The target was ribosomal protein S2 from Histionidae, or possibly one domain of it. Its site combined helices bearing hydrophobic and charged side chains with neighbouring strands and loops.

Target sequence: MNNILKEKTSLAIMLRNGVHIGHHVNKWNSETGPYLLGQRGNIHIIDLEKTLFLLRKTLSFVSELSSRGGSILFISTMYDFSNIVEENAKKCGQPYVNRRWIGGLLTNFTHIKKKLRNPKGCSEKFIFSTQGIRNMERLPSAIFIVGVNNCRTALLEASKLNIPTIAIVDSNTSIQDITYPIPGNDDSILAVNLYCQLISNAILSGSYNSKY

Starting minibinder, 94 residues: ESEEEFRREFIDNMIDVAEEMIEELRRNPGRWNREEILDAIAILLQFKRYLGDPPRPDLSEFGEEAARLAERDPEAFLRLLERTLERVREARRR

Here is the predicted structure of the unmutated complex.
């Protein structure tokens, strides 16, 4: 298990990467109140104590899941995070969706899987949007979403199937149906890359320690 | 790890970060950029939460007052940081 989160350095890294910077108070979702410390200049400040506690819980779950051979689907439909999601998912050998989310990808997986195996007649958008799941033979054991407000369909599908969901929760995020919330900034490329690296490293750590 | 053990570890780490930050802020009083002030205020809010007895019930209002103090009277802001840190150290000892 990666213990980087126990060090003074990890706290400094989170501050430096702006993890504690939420959205303007006008965009606040009151469900996130327990994760907020206060505000400065009409921007909410996210409570890093809550972030670190919940992040440790999440990374422990991810490492354990990976050690049992479980898969984690990395998801972001936001353009700015497309490369970060792809690179970190590939680093740990996991599937990803970094383009638009295709409705029914999880809840209608049998149909999607058939189309992936026989792409004749599939649109270029479908083929491009599914590049990260081409080798996904079964439903993922969990999903990890960055930018959940832009992809609530993925969250709802996972919830219907009782697939655990990991999501970054900024001050403007509805926390419904999120199994493992990580309070933090979801607009900063630096913060998002940090979350993805931590999840990826936990997957790698769990895989390395697994038994065959 | 227990929640109690995590909380003790977190505050110990925050104390260390605060000590380093105060040293850096003292080198250039009144010449701090926006990010430095924001980080200092975030630490102040964490410490006020830990102490559990703020003079004001609204941490957001405290944060805004602290931000104004940092601009108007940097030495008073540093003294606020140092006093708050010392109160946290005392509370940490029980």

The binder's first helix lay against target Leu11, Leu48, Leu52 and Phe53. Its second crossed target His20, Leu37 and Asp47, and its third reached target Gln39 and Arg40. All structures and binding effects here came from computation, not experiment.

## Step 1: Q46W and R56V

The Q46W/R56V variant, modelled in complex with the target, was seemingly a stronger binder than the start and became the incumbent, the best design so far. In helix 2, Trp46 kept glutamine's contact with target Leu37 but gave up its hydrogen bond to Asp47, while binder Arg49 gained a salt bridge to target Glu49. Binder position 56 had no lasting contact either way, and neither mutation was tested alone.

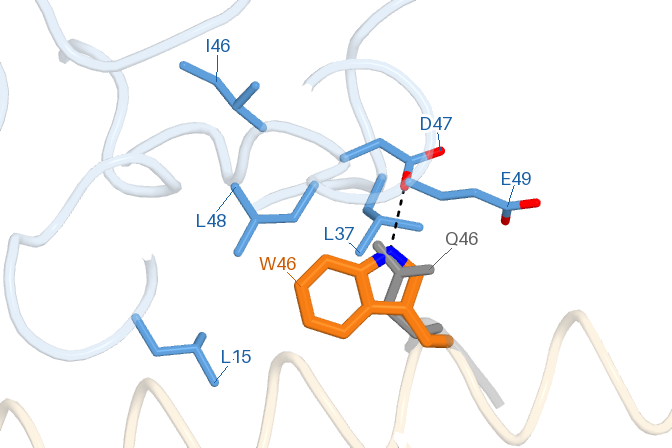
Q46W near target Leu37, Asp47 and Glu49, with the old side chain gray, the new one orange and target residues blue. Dashes in these pictures mark polar contacts in a single prediction; the text goes by what most predictions agree on, which may be fewer bonds.

## Step 2: E3R and W46E

Carrying E3R and W46E, the binder was predicted to be far weaker than the incumbent. Position 3 still touched target Phe53. Glu46 kept the contact with target Leu37 and hydrogen-bonded to the Leu48 backbone, but brought negative charge close to Asp47 and Glu49. Repulsion plausibly outweighed the new bond.

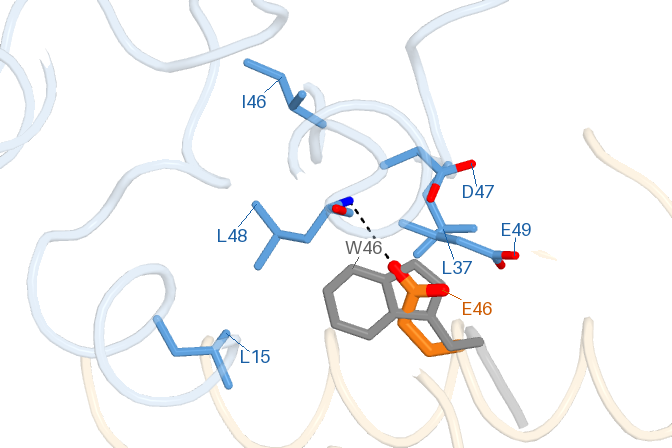
W46E beside target Leu37, Asp47 and Glu49.

## Step 3: L38K

The L38K variant's predicted engagement with the target faded sharply. In helix 2, Leu38 had nestled against target Ile21, Arg40 and Ile45, whereas lysine found no stable partner. A positive charge probably suited neither the isoleucines nor the arginine.

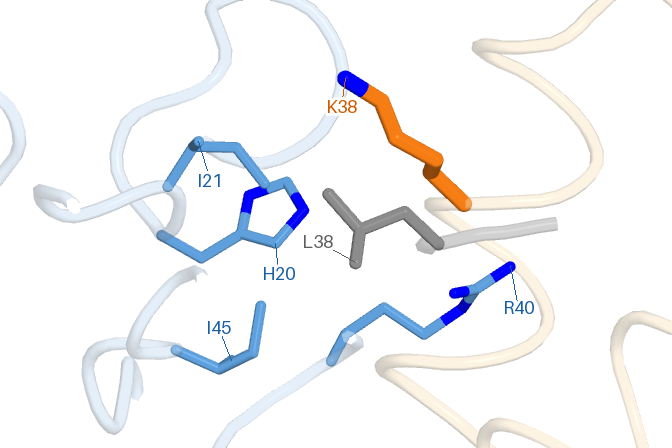
L38K among target Ile21, Arg40 and Ile45.

## Step 4: F10V and N13V

Modelled with the target, the F10V/N13V variant seemed a far weaker binder. In helix 1, Phe10 had spanned target Leu11, Leu48, Glu49 and Leu52, while Asn13 only grazed the surface. The variant could not be placed reliably, so the likely cause, valine being too small to cover that patch, remained an inference.

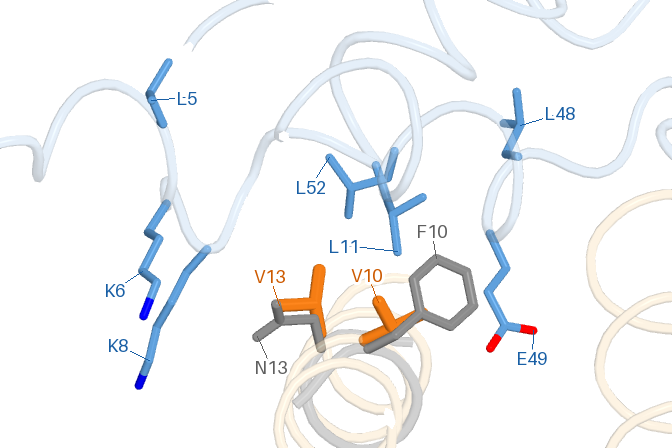
F10V and N13V near target Lys8, Leu11, Leu48 and Leu52.

## Step 5: A42H

With A42H, the binder was expected to bind much like the incumbent, and the mutation was not kept. Ala42 in helix 2 had scarcely reached the target. Histidine met target Leu15, His20, Leu37, Ile45 and Leu48 and hydrogen-bonded to the Ile46 and Leu48 backbones, while binder Leu38 lost target Ile45. The contacts did not explain why so much brought so little.

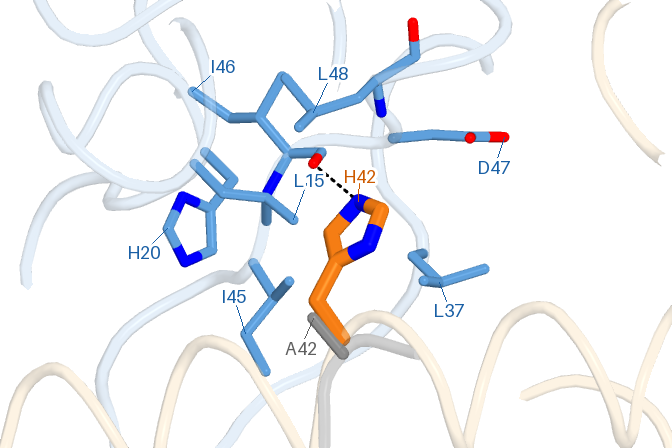
A42H amid target His20, Leu37, Ile45 and Leu48.

## Step 6: L45M and R49V

The L45M/R49V variant's computed hold on the target weakened. In helix 2, Met45 kept target Leu37 and added Gly38, and elsewhere binder Val17 gained target Ala12. Val49, however, forfeited the salt bridges to target Asp47 and Glu49, which probably cost more than removing a positive charge near Lys50 saved.

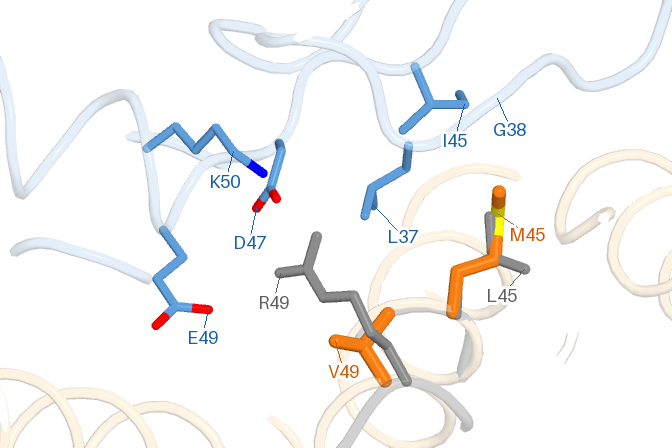
L45M and R49V near target Leu37, Asp47 and Glu49.

## Step 7: F10N and E64T

The F10N/E64T variant appeared a far weaker binder when modelled, and had no dependable placement. It put a small polar group where Phe10 had covered the target's leucines. It also removed helix 3's Glu64, which had touched target Arg40 and hydrogen-bonded to the Gly41 backbone. Either loss could have contributed.

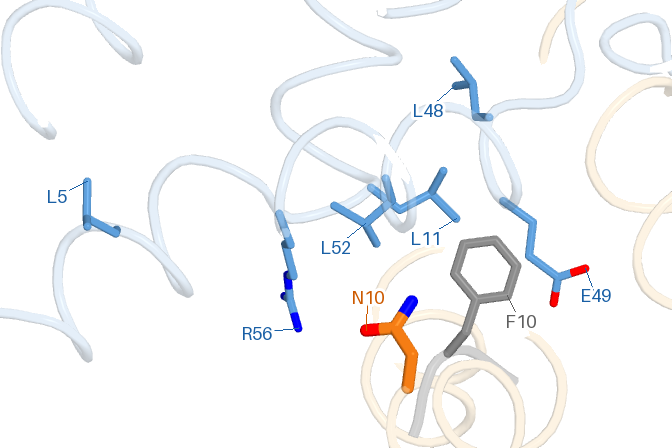
F10N beside target Leu11, Leu48 and Leu52.

## Step 8: E35R

Carrying E35R, the binder was predicted to be stronger than the incumbent, and replaced it. Glu35 in helix 2 had lacked a steady partner. Arginine rested against target Ile21 and hydrogen-bonded to the Leu15 and Arg16 backbones, probably because its long side chain offers donors that glutamate lacks. Binder Val17 and Ala42 gained target Ala12 and Ile45 respectively, while binder Leu38 let go of target Arg40 and Ile45.

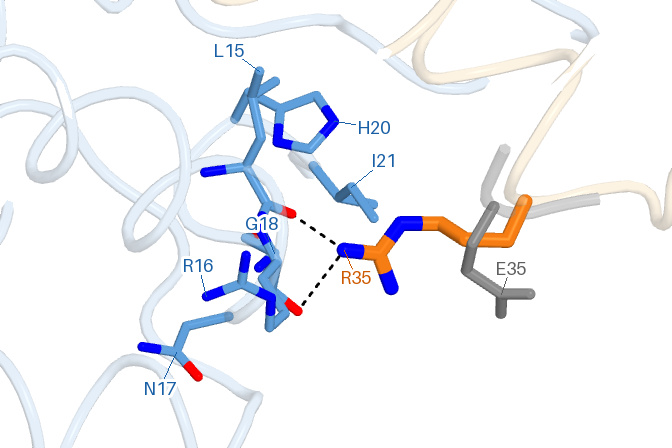
E35R near target Leu15, Arg16 and Ile21.

## Step 9: F6Y and A67Y

The F6Y/A67Y variant's modelled engagement faded. In helix 1, Tyr6 retained target Leu52 and Phe53, added Glu49 and Arg56, and hydrogen-bonded to the target backbone. In helix 3, Tyr67 touched target Arg40 as alanine had. These contacts left the decline unexplained.

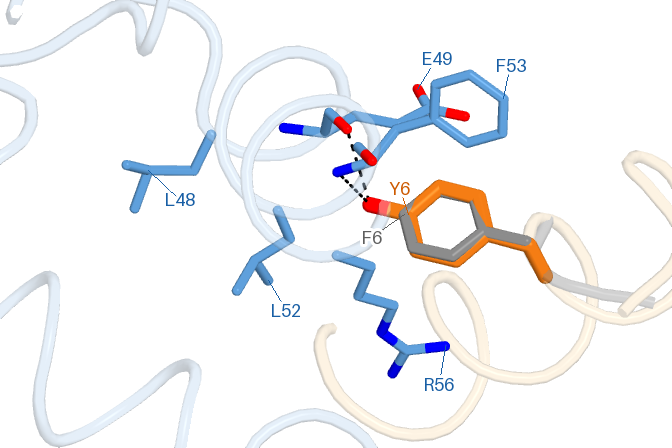
F6Y beside target Glu49, Leu52, Phe53 and Arg56.

## Step 10: A42H and A67G

The A42H/A67G variant, modelled on the target, was seemingly a stronger binder and became the incumbent. His42 made the same contacts as in step 5, while Gly67 largely withdrew from target Arg40. Binder Asp39 gained target Leu15, and binder Ser60 and Glu64 hydrogen-bonded to target Gln39, with Ser60 giving up its backbone bond there. Since A42H alone had been neutral, the gain may have come from Gly67, or from histidine acting with Gly67 or Arg35.

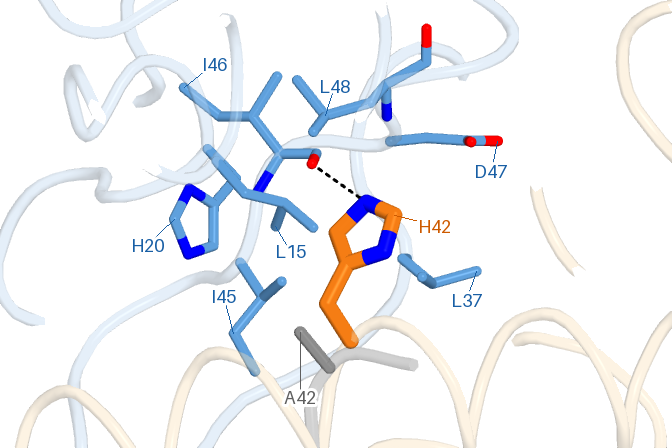
A42H near target Leu15, His20, Ile46 and Leu48.

## Step 11: E3D

With E3D, the binder's predicted strength was about that of the incumbent, which stayed. The shorter acid at the start of helix 1 preserved both the charge and the contact with target Phe53.

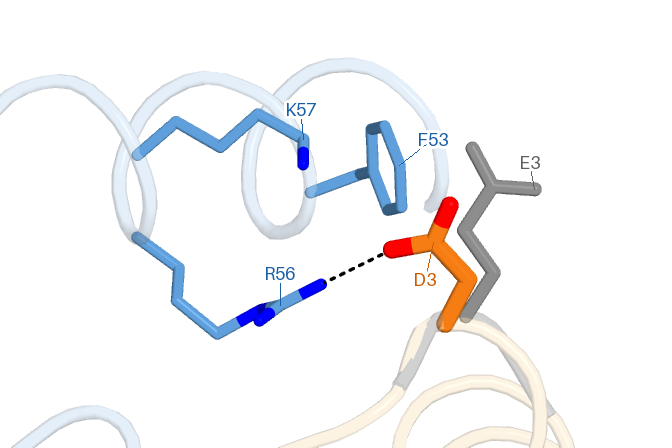
E3D beside target Phe53, Arg56 and Lys57.

## Step 12: R49K and R83E

The R49K/R83E variant's computed engagement remained steady, and neither mutation was kept. Lys49 maintained the salt bridges to target Asp47 and Glu49 and touched Leu37, suggesting that either positive side chain could serve. Position 83, in helix 4, made no lasting contact before or after.

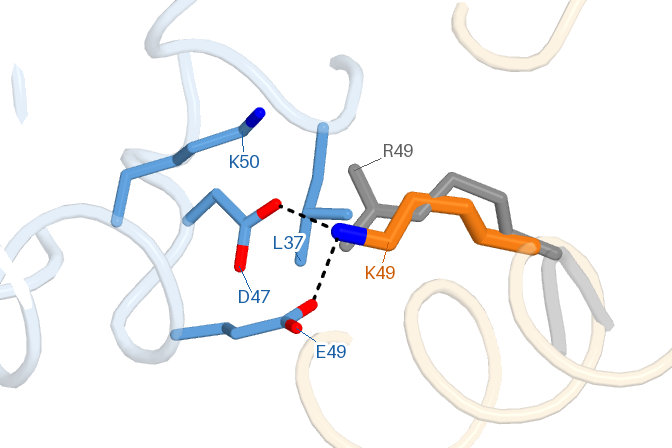
R49K near target Leu37, Asp47 and Glu49.

## Step 13: N13D and E86A

In the modelled complex, the N13D/E86A variant seemed no different as a binder and was set aside. Asn13 had leaned on target Lys8, which aspartate only brushed, and position 86 in helix 4 stayed out of the interface. Binder His42 lost target Leu15 and binder Ser60 lost its bond to target Gln39, at no evident cost.

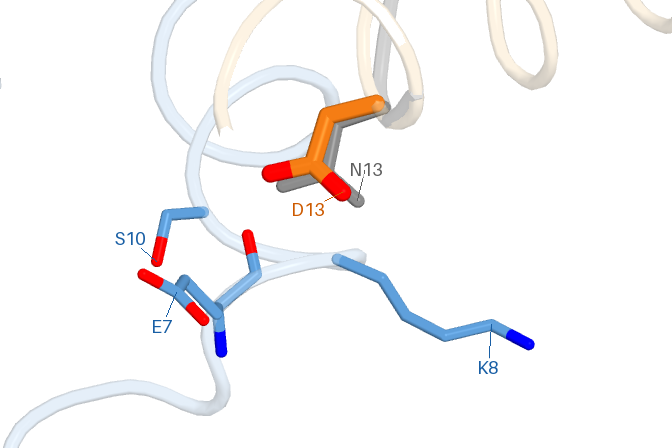
N13D near target Glu7, Lys8 and Ser10.

## Step 14: H42L and E71Y

Carrying H42L and E71Y, the binder was expected to be weaker than the incumbent. Leu42 reached only target His20 and Ile45, and its side chain could not form histidine's hydrogen bonds. Tyr71 in helix 3 gave up a salt bridge to target Arg40. The bonds to target Gln39 and binder Asp39's contact with target Leu15 also went, so several losses may have added up.

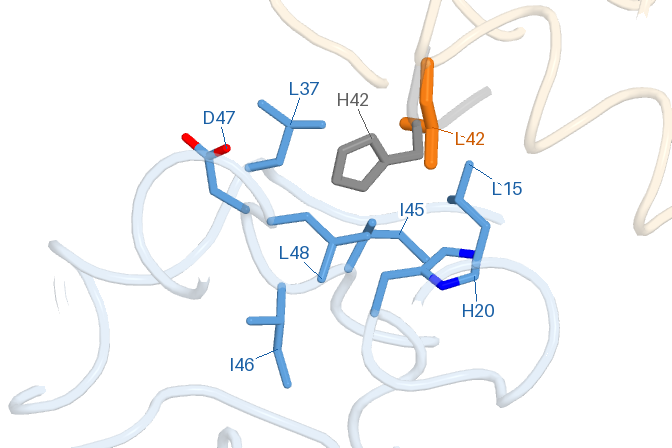
H42L among target His20, Ile45, Ile46 and Leu48.

## Step 15: M21A

The M21A variant's predicted engagement held level, leaving the incumbent in place. Met21 in helix 1 had only skimmed target Leu15, so trimming it to alanine apparently sacrificed little.

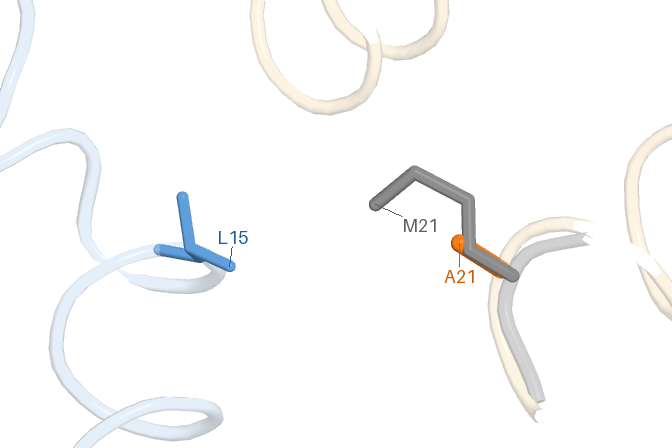
M21A beside target Leu15.

## Step 16: F6Y and F10N

Modelled with the target, the F6Y/F10N variant looked a far weaker binder. Asn10 hydrogen-bonded to target Glu49 but abandoned Leu11, Leu48 and Leu52. Tyr6 bonded to the target's Phe53 backbone but also lost Leu52. Binder Glu3 and Arg7 parted from target Phe53 and Glu49, suggesting that helix 1 had loosened without its hydrophobic anchor.

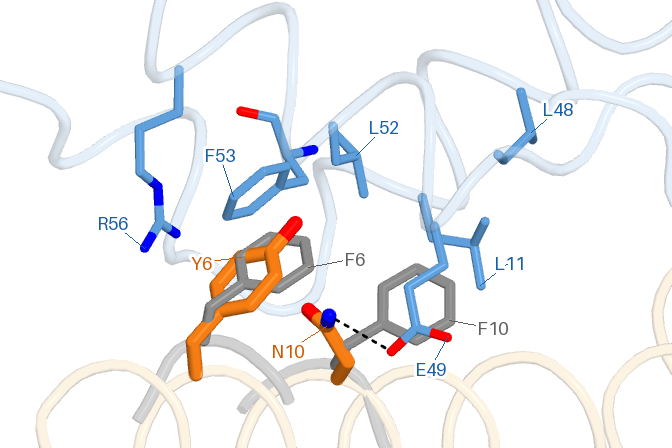
F6Y and F10N near target Leu11, Glu49, Leu52 and Phe53.

## The resulting design

The best design came from step 10 and carried E35R, A42H, Q46W, R56V and A67G. It was predicted to bind far better than the start, with a confidently modelled interface.

Final sequence: ESEEEFRREFIDNMIDVAEEMIEELRRNPGRWNRREILDAIHILLWFKRYLGDPPVPDLSEFGEEAGRLAERDPEAFLRLLERTLERVREARRR

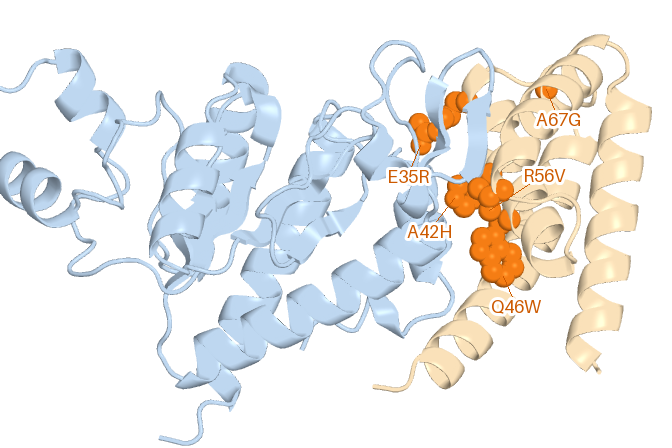
The whole final complex, with the target pale blue, the binder pale orange and side chains that differ from the start as orange spheres.

## What the predictions favoured

On binder helix 1, the predictions favoured phenylalanines at 6 and 10 over the target's leucine-rich patch. Every variant with a smaller or polar residue at 10 fared far worse, though each carried a second mutation. Positions 3, 13 and 21 tolerated E3D, N13D and M21A.

On helix 2, they favoured arginine at 35 reaching the target backbone, the only gain traced to a single mutation. Alongside it went leucine at 38, histidine at 42 in the company of Arg35 and Gly67, tryptophan at 46, which ended up against target Glu49, and a positive charge at 49 facing target Asp47 and Glu49. On helix 3, the preferred design offered Ser60, Glu64 and Glu71 to target Gln39 and Arg40, with a minimal residue at 67.

The predictions argued against lysine at binder position 38 and, less directly because the mutations came in pairs, against an acid at 46, an uncharged residue at 49, or trading helix 1's hydrophobic coverage for hydrogen bonds.